# Fitting a nanobody to ADP-ribose pyrophosphatase

How can a binder cover greasy side chains while also satisfying the charges and backbone groups beside them? This site on ADP-ribose pyrophosphatase from Euryarchaeota mixes all three across a helix, a strand and nearby loops.

Target sequence: MKRKEIVTSFLFKDGKILLLKRSNKVGTFRGKWAGVSGYIENENSLEAALREIKEETGVDSKYLELLKIGIPFDVNDSINDTTWSINPFLFLFKGDEIIIDWEHDTYEWIYPNEMENYDTVKNLKETLFNLIENADLK

Starting nanobody: EVQLVESGGGLVQPGGSLTLSCAASGFTFSDYFMAWYRQAPGKKRELVAGVFTSGSTWYMDSVKGRFTISRDNAKNSVYLQMNSLRAEDTAVYYCAAINERDGSLRYWGQGTLVTVSS

A model of the two together, with the target as the first chain:
Amino acid sequence: MKRKEIVTSFLFKDGKILLLKRSNKVGTFRGKWAGVSGYIENENSLEAALREIKEETGVDSKYLELLKIGIPFDVNDSINDTTWSINPFLFLFKGDEIIIDWEHDTYEWIYPNEMENYDTVKNLKETLFNLIENADLK
Amino acid sequence: EVQLVESGGGLVQPGGSLTLSCAASGFTFSDYFMAWYRQAPGKKRELVAGVFTSGSTWYMDSVKGRFTISRDNAKNSVYLQMNSLRAEDTAVYYCAAINERDGSLRYWGQGTLVTVSS
């Protein structure tokens, strides 16, 4: 089984988190909602997180404040023969605009308890939960 | 009680150098991601540089090659060496700490002023 390291970042503003809808043109999880995610390559996880945020949302790091570094965890994906090592991050978004890239169809700001209403990538709720604890977004 | 105490700020000419220091107490320093933020008048606070417990570093693009972050776990201290300073680097610089193991603890220092002016 292949092992791949990814980051998953949530941008937080006004009690809400950002979800991006993956396009039907991407390789995995087509049409599903996700945080800001991407592969970690020749870089540390924070470098990857901030690079992917810039690429996927247009948000420069000067509009972000790092709130939490989540505990990495593994997700087994037998369909893709891959073990995903997920590196979670939570950022406060201090800007106003999101400009999504070609890999995504649209975005939405949601309250975390609304995530159940979205067809999300595997384990996205668990990823968010590891960052914010069930009671602590208040 | 947790304390982060910054020092080393001051007035410097363009092209000059400064070393900022942050002394930490009240927590297990070796468990924390350490970072420098800065805030210029009328601007949002921004992450400048960070160093993981592993020693891996991150820098914002405008300071890469000019600034170096380092940590000394024996002295519970983090440093920012700032070279080739520009007027745009003028800001209050803040030390910050985030626990890498539980993610929920974030501490801030009181800040040290850096002024780059001729």
């Amino acid at each position: 089984m292949k092992r791949k390291e990814i980051v998953t970042s949530f941008l937080f503003k006004d009690g809400k988190i950002l979800l991006l809808k993956r396009s039907n043109k991407v390789g995995t999880f087509r049409g599903k909602w996700a945080g800001v995610s991407g592969y970690i390559e020749n870089e540390n996880s924070l470098e990857a997180a901030l690079r992917e945020i810039k690429e996927e949302t247009g948000v420069d790091s000067k509009y972000l404040e790092l709130l939490k570094i989540g505990i990495p965890f593994d997700v087994n994906d037998s369909i893709n023969d891959t073990t995903w090592s997920i590196n979670p991050f939570l950022f406060l978004f201090k800007g106003d605009e999101i400009i999504i890239d070609w890999e995504h169809d649209t975005y939405e700001w949601i309250y975390p308890n609304e995530m159940e209403n979205y067809d999300t990538v595997k384990n996205l709720k668990e990823t968010l939960f590891n960052l914010i604890e069930n009671a602590d977004l208040k | 009680e947790v304390q982060l105490v910054e020092s080393g700020g001051g007035l410097v000419q363009p092209g000059g150098s400064l070393t900022l220091s942050c002394a930490a107490s009240g927590f297990t320093f070796s468990d924390y991601f350490m970072a420098w933020y800065r805030q210029a008048p009328g601007k949002k606070r921004e992450l400048v540089a960070g160093v993981f417990t592993s020693g891996s570093t991150w820098y914002m693009d405008s300071v890469k090659g000019r600034f170096t972050i380092s940590r000394d776990n024996a002295k519970n201290s983090v440093y920012l060496q700032m070279n080739s300073l520009r007027a745009e680097d003028t800001a209050v610089y803040y030390c910050a700490a985030i626990n890498e193991r539980d993610g929920s603890l974030r501490y801030w220092g009181q800040g040290t002023l850096v002024t780059v002016s001729s």

All structures and outcomes here are computed predictions of the interface, not measurements. Residues are numbered sequentially along each chain, without an antibody numbering scheme. Each variant is built on and compared with the reference, the best design so far.

## CDR2 and CDR3 across the helix and strand

Q: Suppose the binder takes T57→H + I98→D. Is that a predicted upgrade for binding?

A: No, a downgrade. In the reference, binder T57 hydrogen-bonds through its backbone to target N44, and binder I98 rests against target L66. The variant has no reliable pose. A charge beside leucine is plausibly costly, but the two swaps cannot be judged separately.

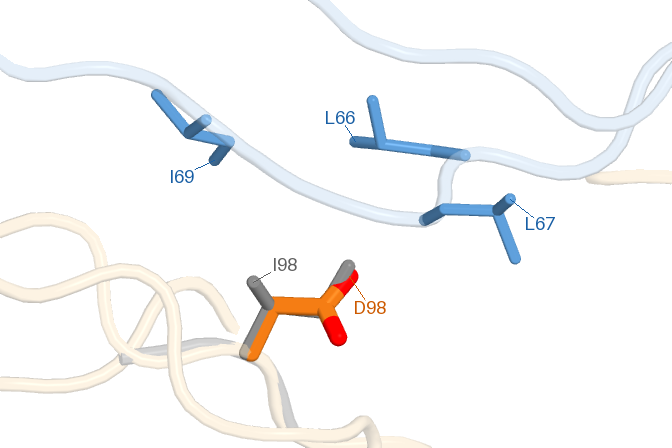
I98→D is overlaid on the earlier pose, with the old side chain gray, the new one orange and target L66, L67 and I69 blue. These views use one predicted model apiece and draw its polar contacts as dashes; the description keeps to bonds found in a majority of the models.

Q: Does the F52→Y + T57→A variant show enhanced predicted affinity over the reference?

A: No, diminished. Binder F52 lies against target L46 and I69, and the variant cannot be placed with confidence. An added hydroxyl may suit those greasy neighbours poorly, though alanine could also alter the backbone that bonds to target N44.

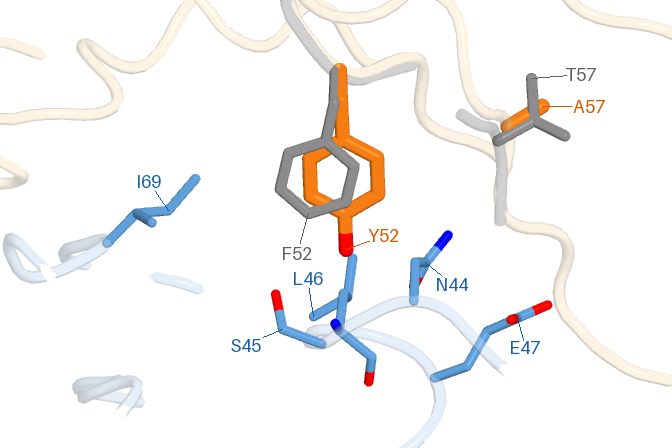
F52→Y + T57→A is laid onto the earlier pose near target N44, L46 and I69.

Q: How does S56→Y affect the computed favourability of binding?

A: It goes down. Binder S56 hydrogen-bonds to target N44, and with tyrosine no dependable pose emerges. Both carry a hydroxyl, but the ring probably holds it too far out to stand in for serine's.

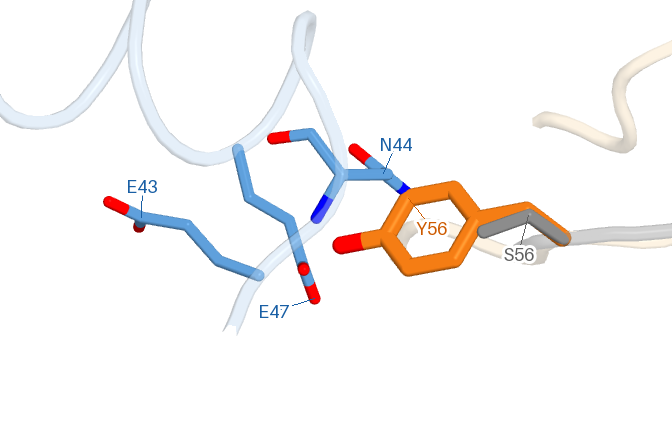
S56→Y is overlaid on the earlier pose beside target E43, N44 and E47.

Q: If R106→Y were adopted, would it be worth keeping?

A: No, predicted binding declines. Binder R106 in CDR3 forms a salt bridge with target E65 and a hydrogen bond to the backbone of target L66. Tyrosine's placement is uncertain; its rigid, neutral ring may be unable to supply comparable polar contacts.

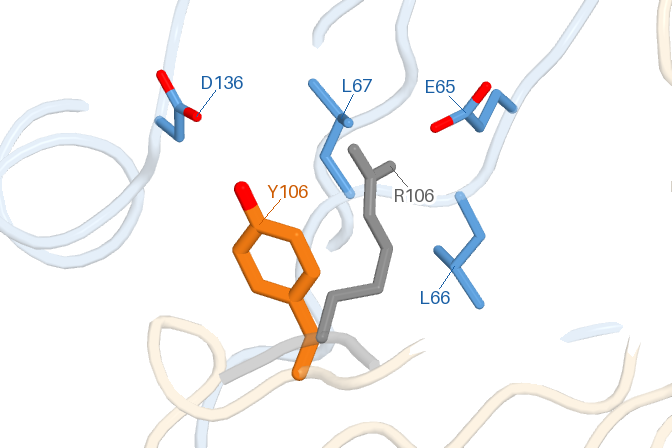
R106→Y appears with target E65, L66, L67 and D136.

Q: Is modelled binding better after W58→M, or not?

A: It is worse, so the starting design remains the reference. Binder W58 spreads across target L46, E47 and L50 on the helix. The variant lacks a trustworthy pose, suggesting that a slim, flexible chain cannot replace the broad ring.

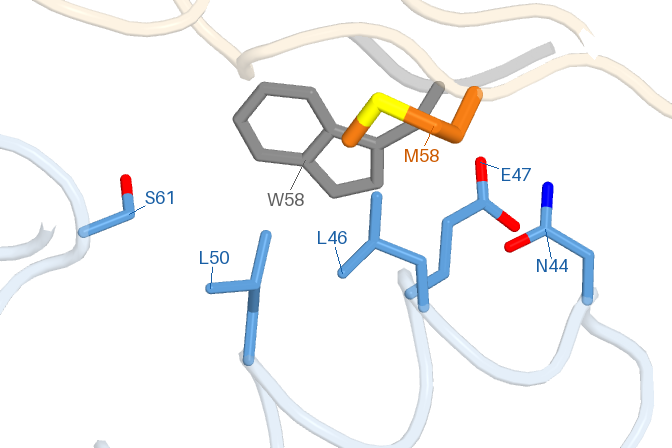
W58→M is shown near target L46, E47 and L50.

## CDR3 and CDR1 along the strand

Q: Suppose I98→F + D102→N + L105→K is swapped in. Is that an expected upgrade?

A: Yes, an upgrade, and all three swaps carry forward. Binder I98 packs only against target L66, whereas F98 also reaches L67 and I69. Binder positions 102 and 105, previously without steady partners, now graze target I71 and N134 respectively. The backbone of binder G103 gains a hydrogen bond to target K68, while binder W108 loses contact with target E65. Wider coverage of the strand may explain the gain, but no swap is isolated.

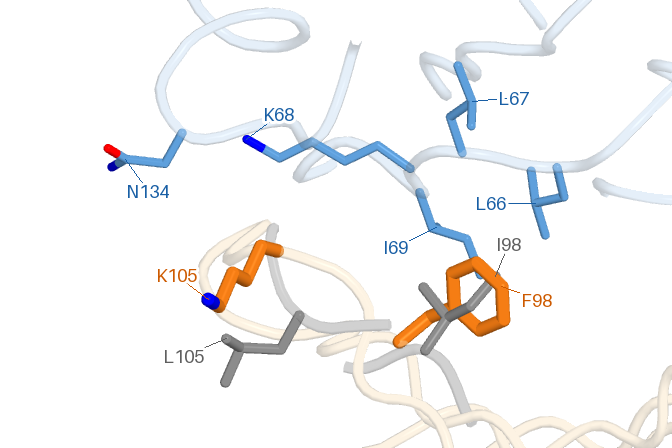
I98→F + L105→K appears with target L66 through I69 and N134.

Q: Does F33→P enhance predicted affinity over this reference?

A: No, it is greatly diminished. Binder F33 in CDR1 bridges target L46 on the helix and I69 on the strand. With proline, the complex cannot be modelled confidently. Proline removes the aromatic surface and constrains the backbone, and either could be responsible.

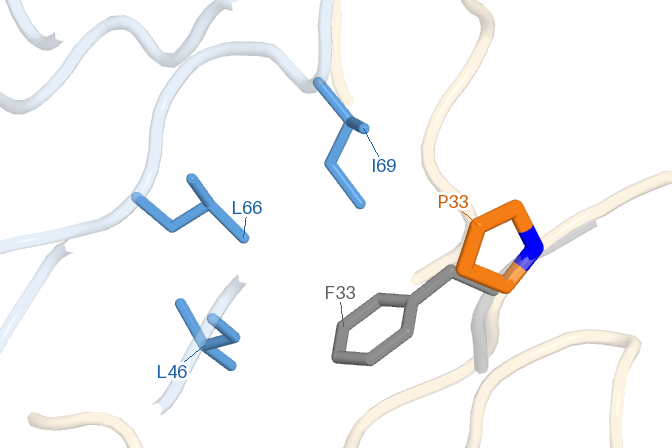
F33→P is laid onto the earlier pose by target L46, L66 and I69.

Q: What does R106→N do to the computed favourability of binding?

A: It goes up sharply, and this variant becomes the reference. Arginine's salt bridge to target E65, bond to the L66 backbone and packing against L67 give way to a hydrogen bond from asparagine to the target's L67 backbone. The backbone of binder S104 also gains a bond to target K68. A short amide seems to fit the strand better than long arginine, so lost charge alone is unlikely to explain the earlier tyrosine result.

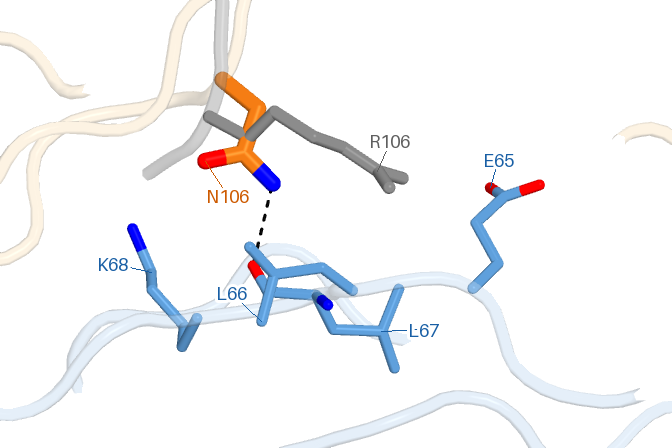
R106→N is shown beside target E65, L66, L67 and K68.

Q: If F98→I + N99→S were adopted, would the pair be worth keeping?

A: No, modelled binding declines. Binder I98 keeps target L66 and I69 but loses L67, while binder residue 99 only brushes I69 before and after. The backbone hydrogen bond to target K68 shifts from binder G103 to R101. Reduced packing is a plausible cause, although the serine could contribute.

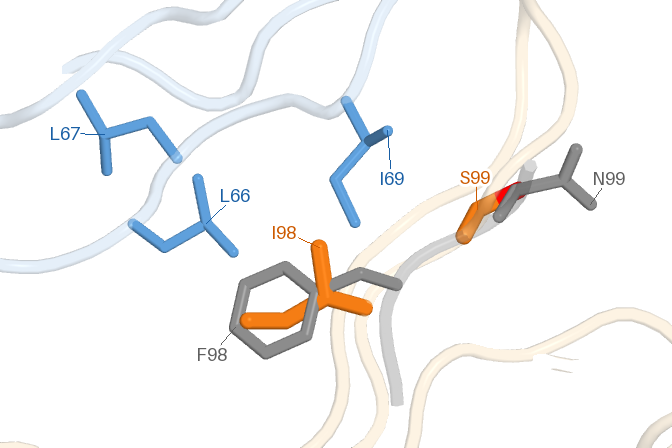
F98→I + N99→S appears with target L66, L67 and I69.

Q: Is predicted binding better after F98→Y + N99→S, or not?

A: Better, yes, and both swaps join the reference. Binder Y98 retains the ring's contacts with target L66, L67 and I69 and adds a hydrogen bond to the L66 backbone. Binder S99 skims target I69, and binder S104 loses its bond to target K68.

This variant differs from the preceding one only at position 98, so tyrosine is favoured over isoleucine there, probably because it both packs and hydrogen-bonds. Serine's own effect remains unknown.

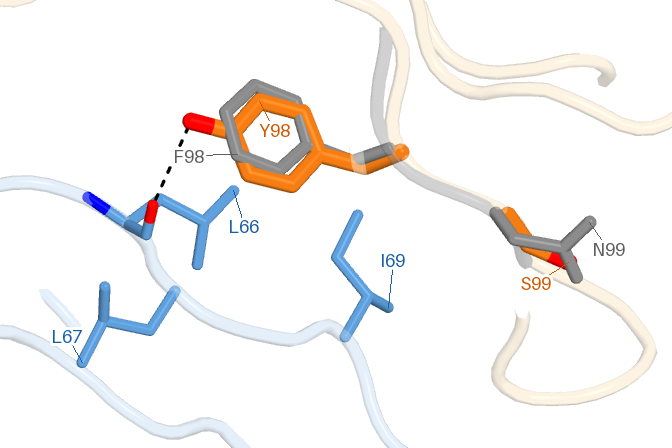
F98→Y + N99→S is shown against target L66, L67 and I69.

## The CDR loops around the hydrophobic patch

Q: Suppose the binder takes T57→N + W58→N + N106→F. Is that a predicted upgrade?

A: No, a steep downgrade, with no reliable pose. In the reference, these positions respectively bond to target N44, cover the target helix and bond to the target's L67 backbone. Asparagine offers much less surface than tryptophan, and phenylalanine cannot hydrogen-bond as an amide does, so several causes are possible.

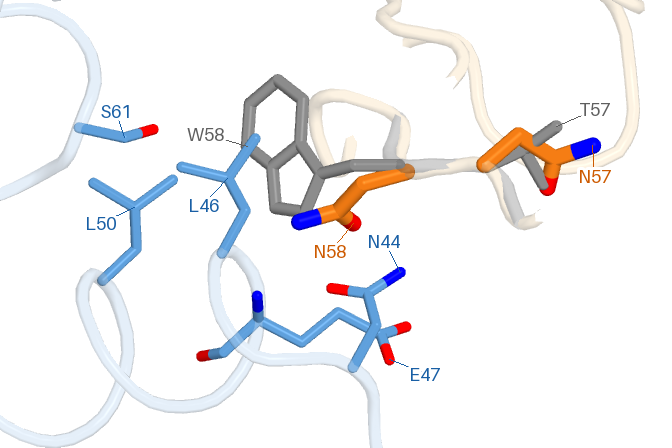
T57→N + W58→N is overlaid on the earlier pose near target N44, L46, E47 and L50.

Q: Does the S99→T variant show enhanced computed affinity?

A: No, it is much diminished. Binder S99 has only a glancing contact with target I69, and T99 touches target K68 and I69 just as lightly. Binder S104 even regains its backbone bond to target K68. These contacts do not explain the loss.

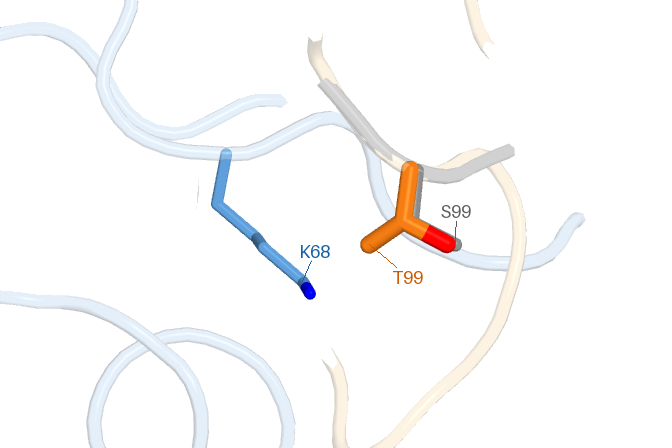
S99→T appears beside target K68.

Q: How is the predicted favourability of binding affected by W58→K + N102→R + N106→R?

A: It falls a long way, and the pose becomes uncertain. The variant gives up tryptophan's cover of the target helix, changes a residue that grazes target K68 and I71, and removes the amide bonded to target L67. Earlier single swaps make binder positions 58 and 106 the likelier causes.

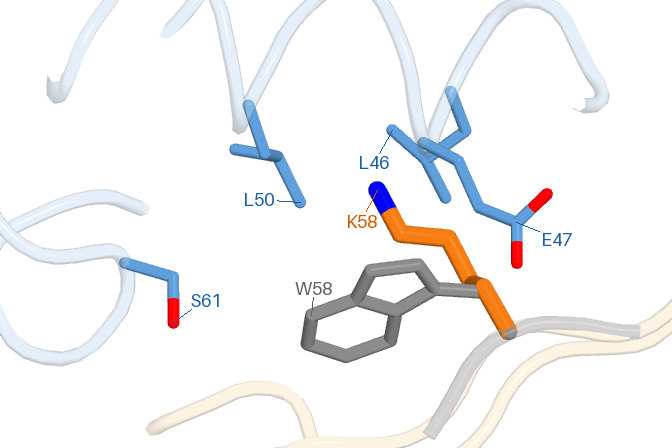
W58→K is laid onto the earlier pose by target L46, E47, L50 and S61.

Q: If F33→D + F52→W were adopted, would they be worth keeping?

A: No, expected binding declines severely. Binder F33 sits against target L46, L66 and I69, and binder F52 against target N44 and L46. No convincing pose is found for the variant. Aspartate would bring charge to a greasy patch and tryptophan might crowd it, but their shares are unknown.

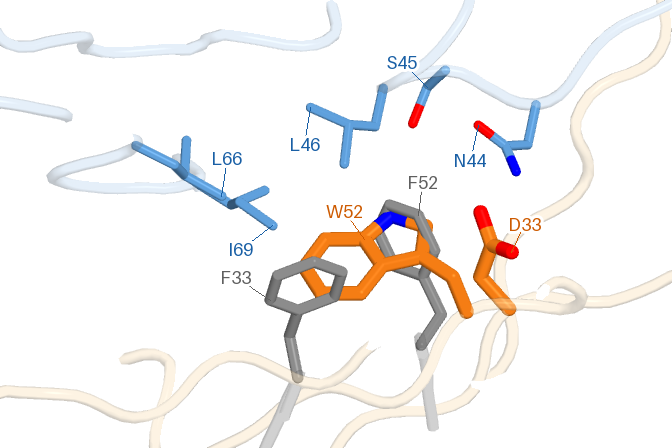
F33→D + F52→W is shown with target N44, L46, L66 and I69.

Q: Is modelled binding better after F52→Y + S56→T + R101→K, or not?

A: It is far worse. In the reference, binder F52 meets target N44 and L46, binder S56 bonds to target N44, and binder R101 brushes target I71. The variant's contacts cannot be assigned reliably. Each swap looks conservative, yet an extra hydroxyl or methyl may disturb a close fit around target N44.

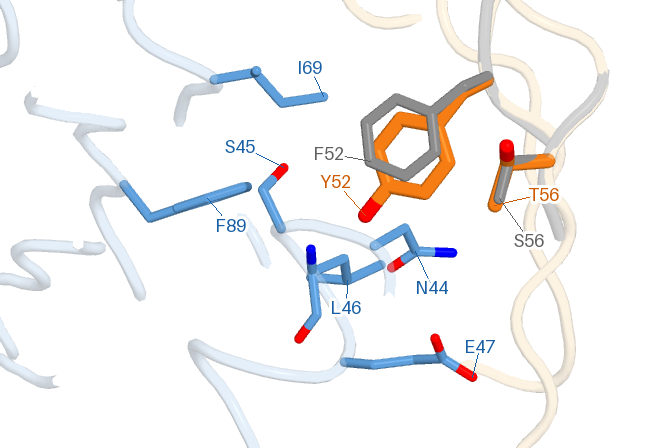
F52→Y + S56→T is overlaid on the earlier pose near target N44, L46, E47 and I69.

## The whole interface

The best design carries I98→Y + N99→S + D102→N + L105→K + R106→N, all in CDR3. It has a confidently modelled interface and is predicted to bind far better than the start.

Final nanobody: EVQLVESGGGLVQPGGSLTLSCAASGFTFSDYFMAWYRQAPGKKRELVAGVFTSGSTWYMDSVKGRFTISRDNAKNSVYLQMNSLRAEDTAVYYCAAYSERNGSKNYWGQGTLVTVSS

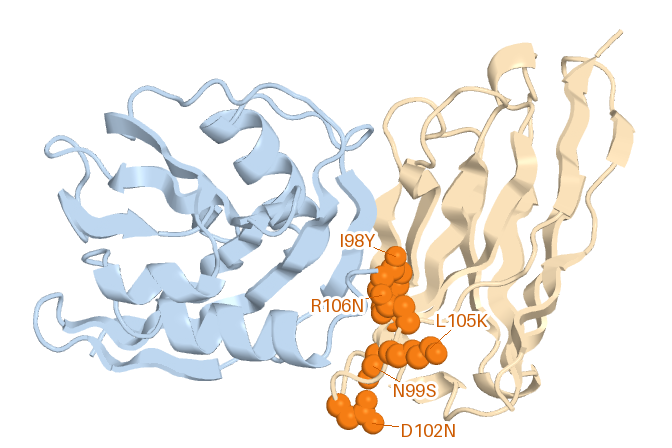
The final complex shows the target in pale blue and the binder in pale orange, with side chains that differ from the start as orange spheres.

The predictions favour aromatic cover over the target's leucines and isoleucine, supplied by binder F33, F52, W58 and Y98. Along the strand, they favour side chains that hydrogen-bond to the target backbone: binder Y98 to target L66, and binder N106 to target L67. Binder S56 and the T57 backbone hold target N44. Framework residues Y37, K44, R45 and W108 meet the target around E65, L66 and K94, though no swap tests them.

The predictions argue against replacing the rings at binder positions 33 and 58, enlarging S56, or placing threonine at 99 or an aromatic ring at 106. Less certainly, since these swaps come only in combinations, they disfavour acids at 33 or 98 and larger rings at 52. At 106, they prefer a compact amide facing the target backbone, even at the cost of a salt bridge.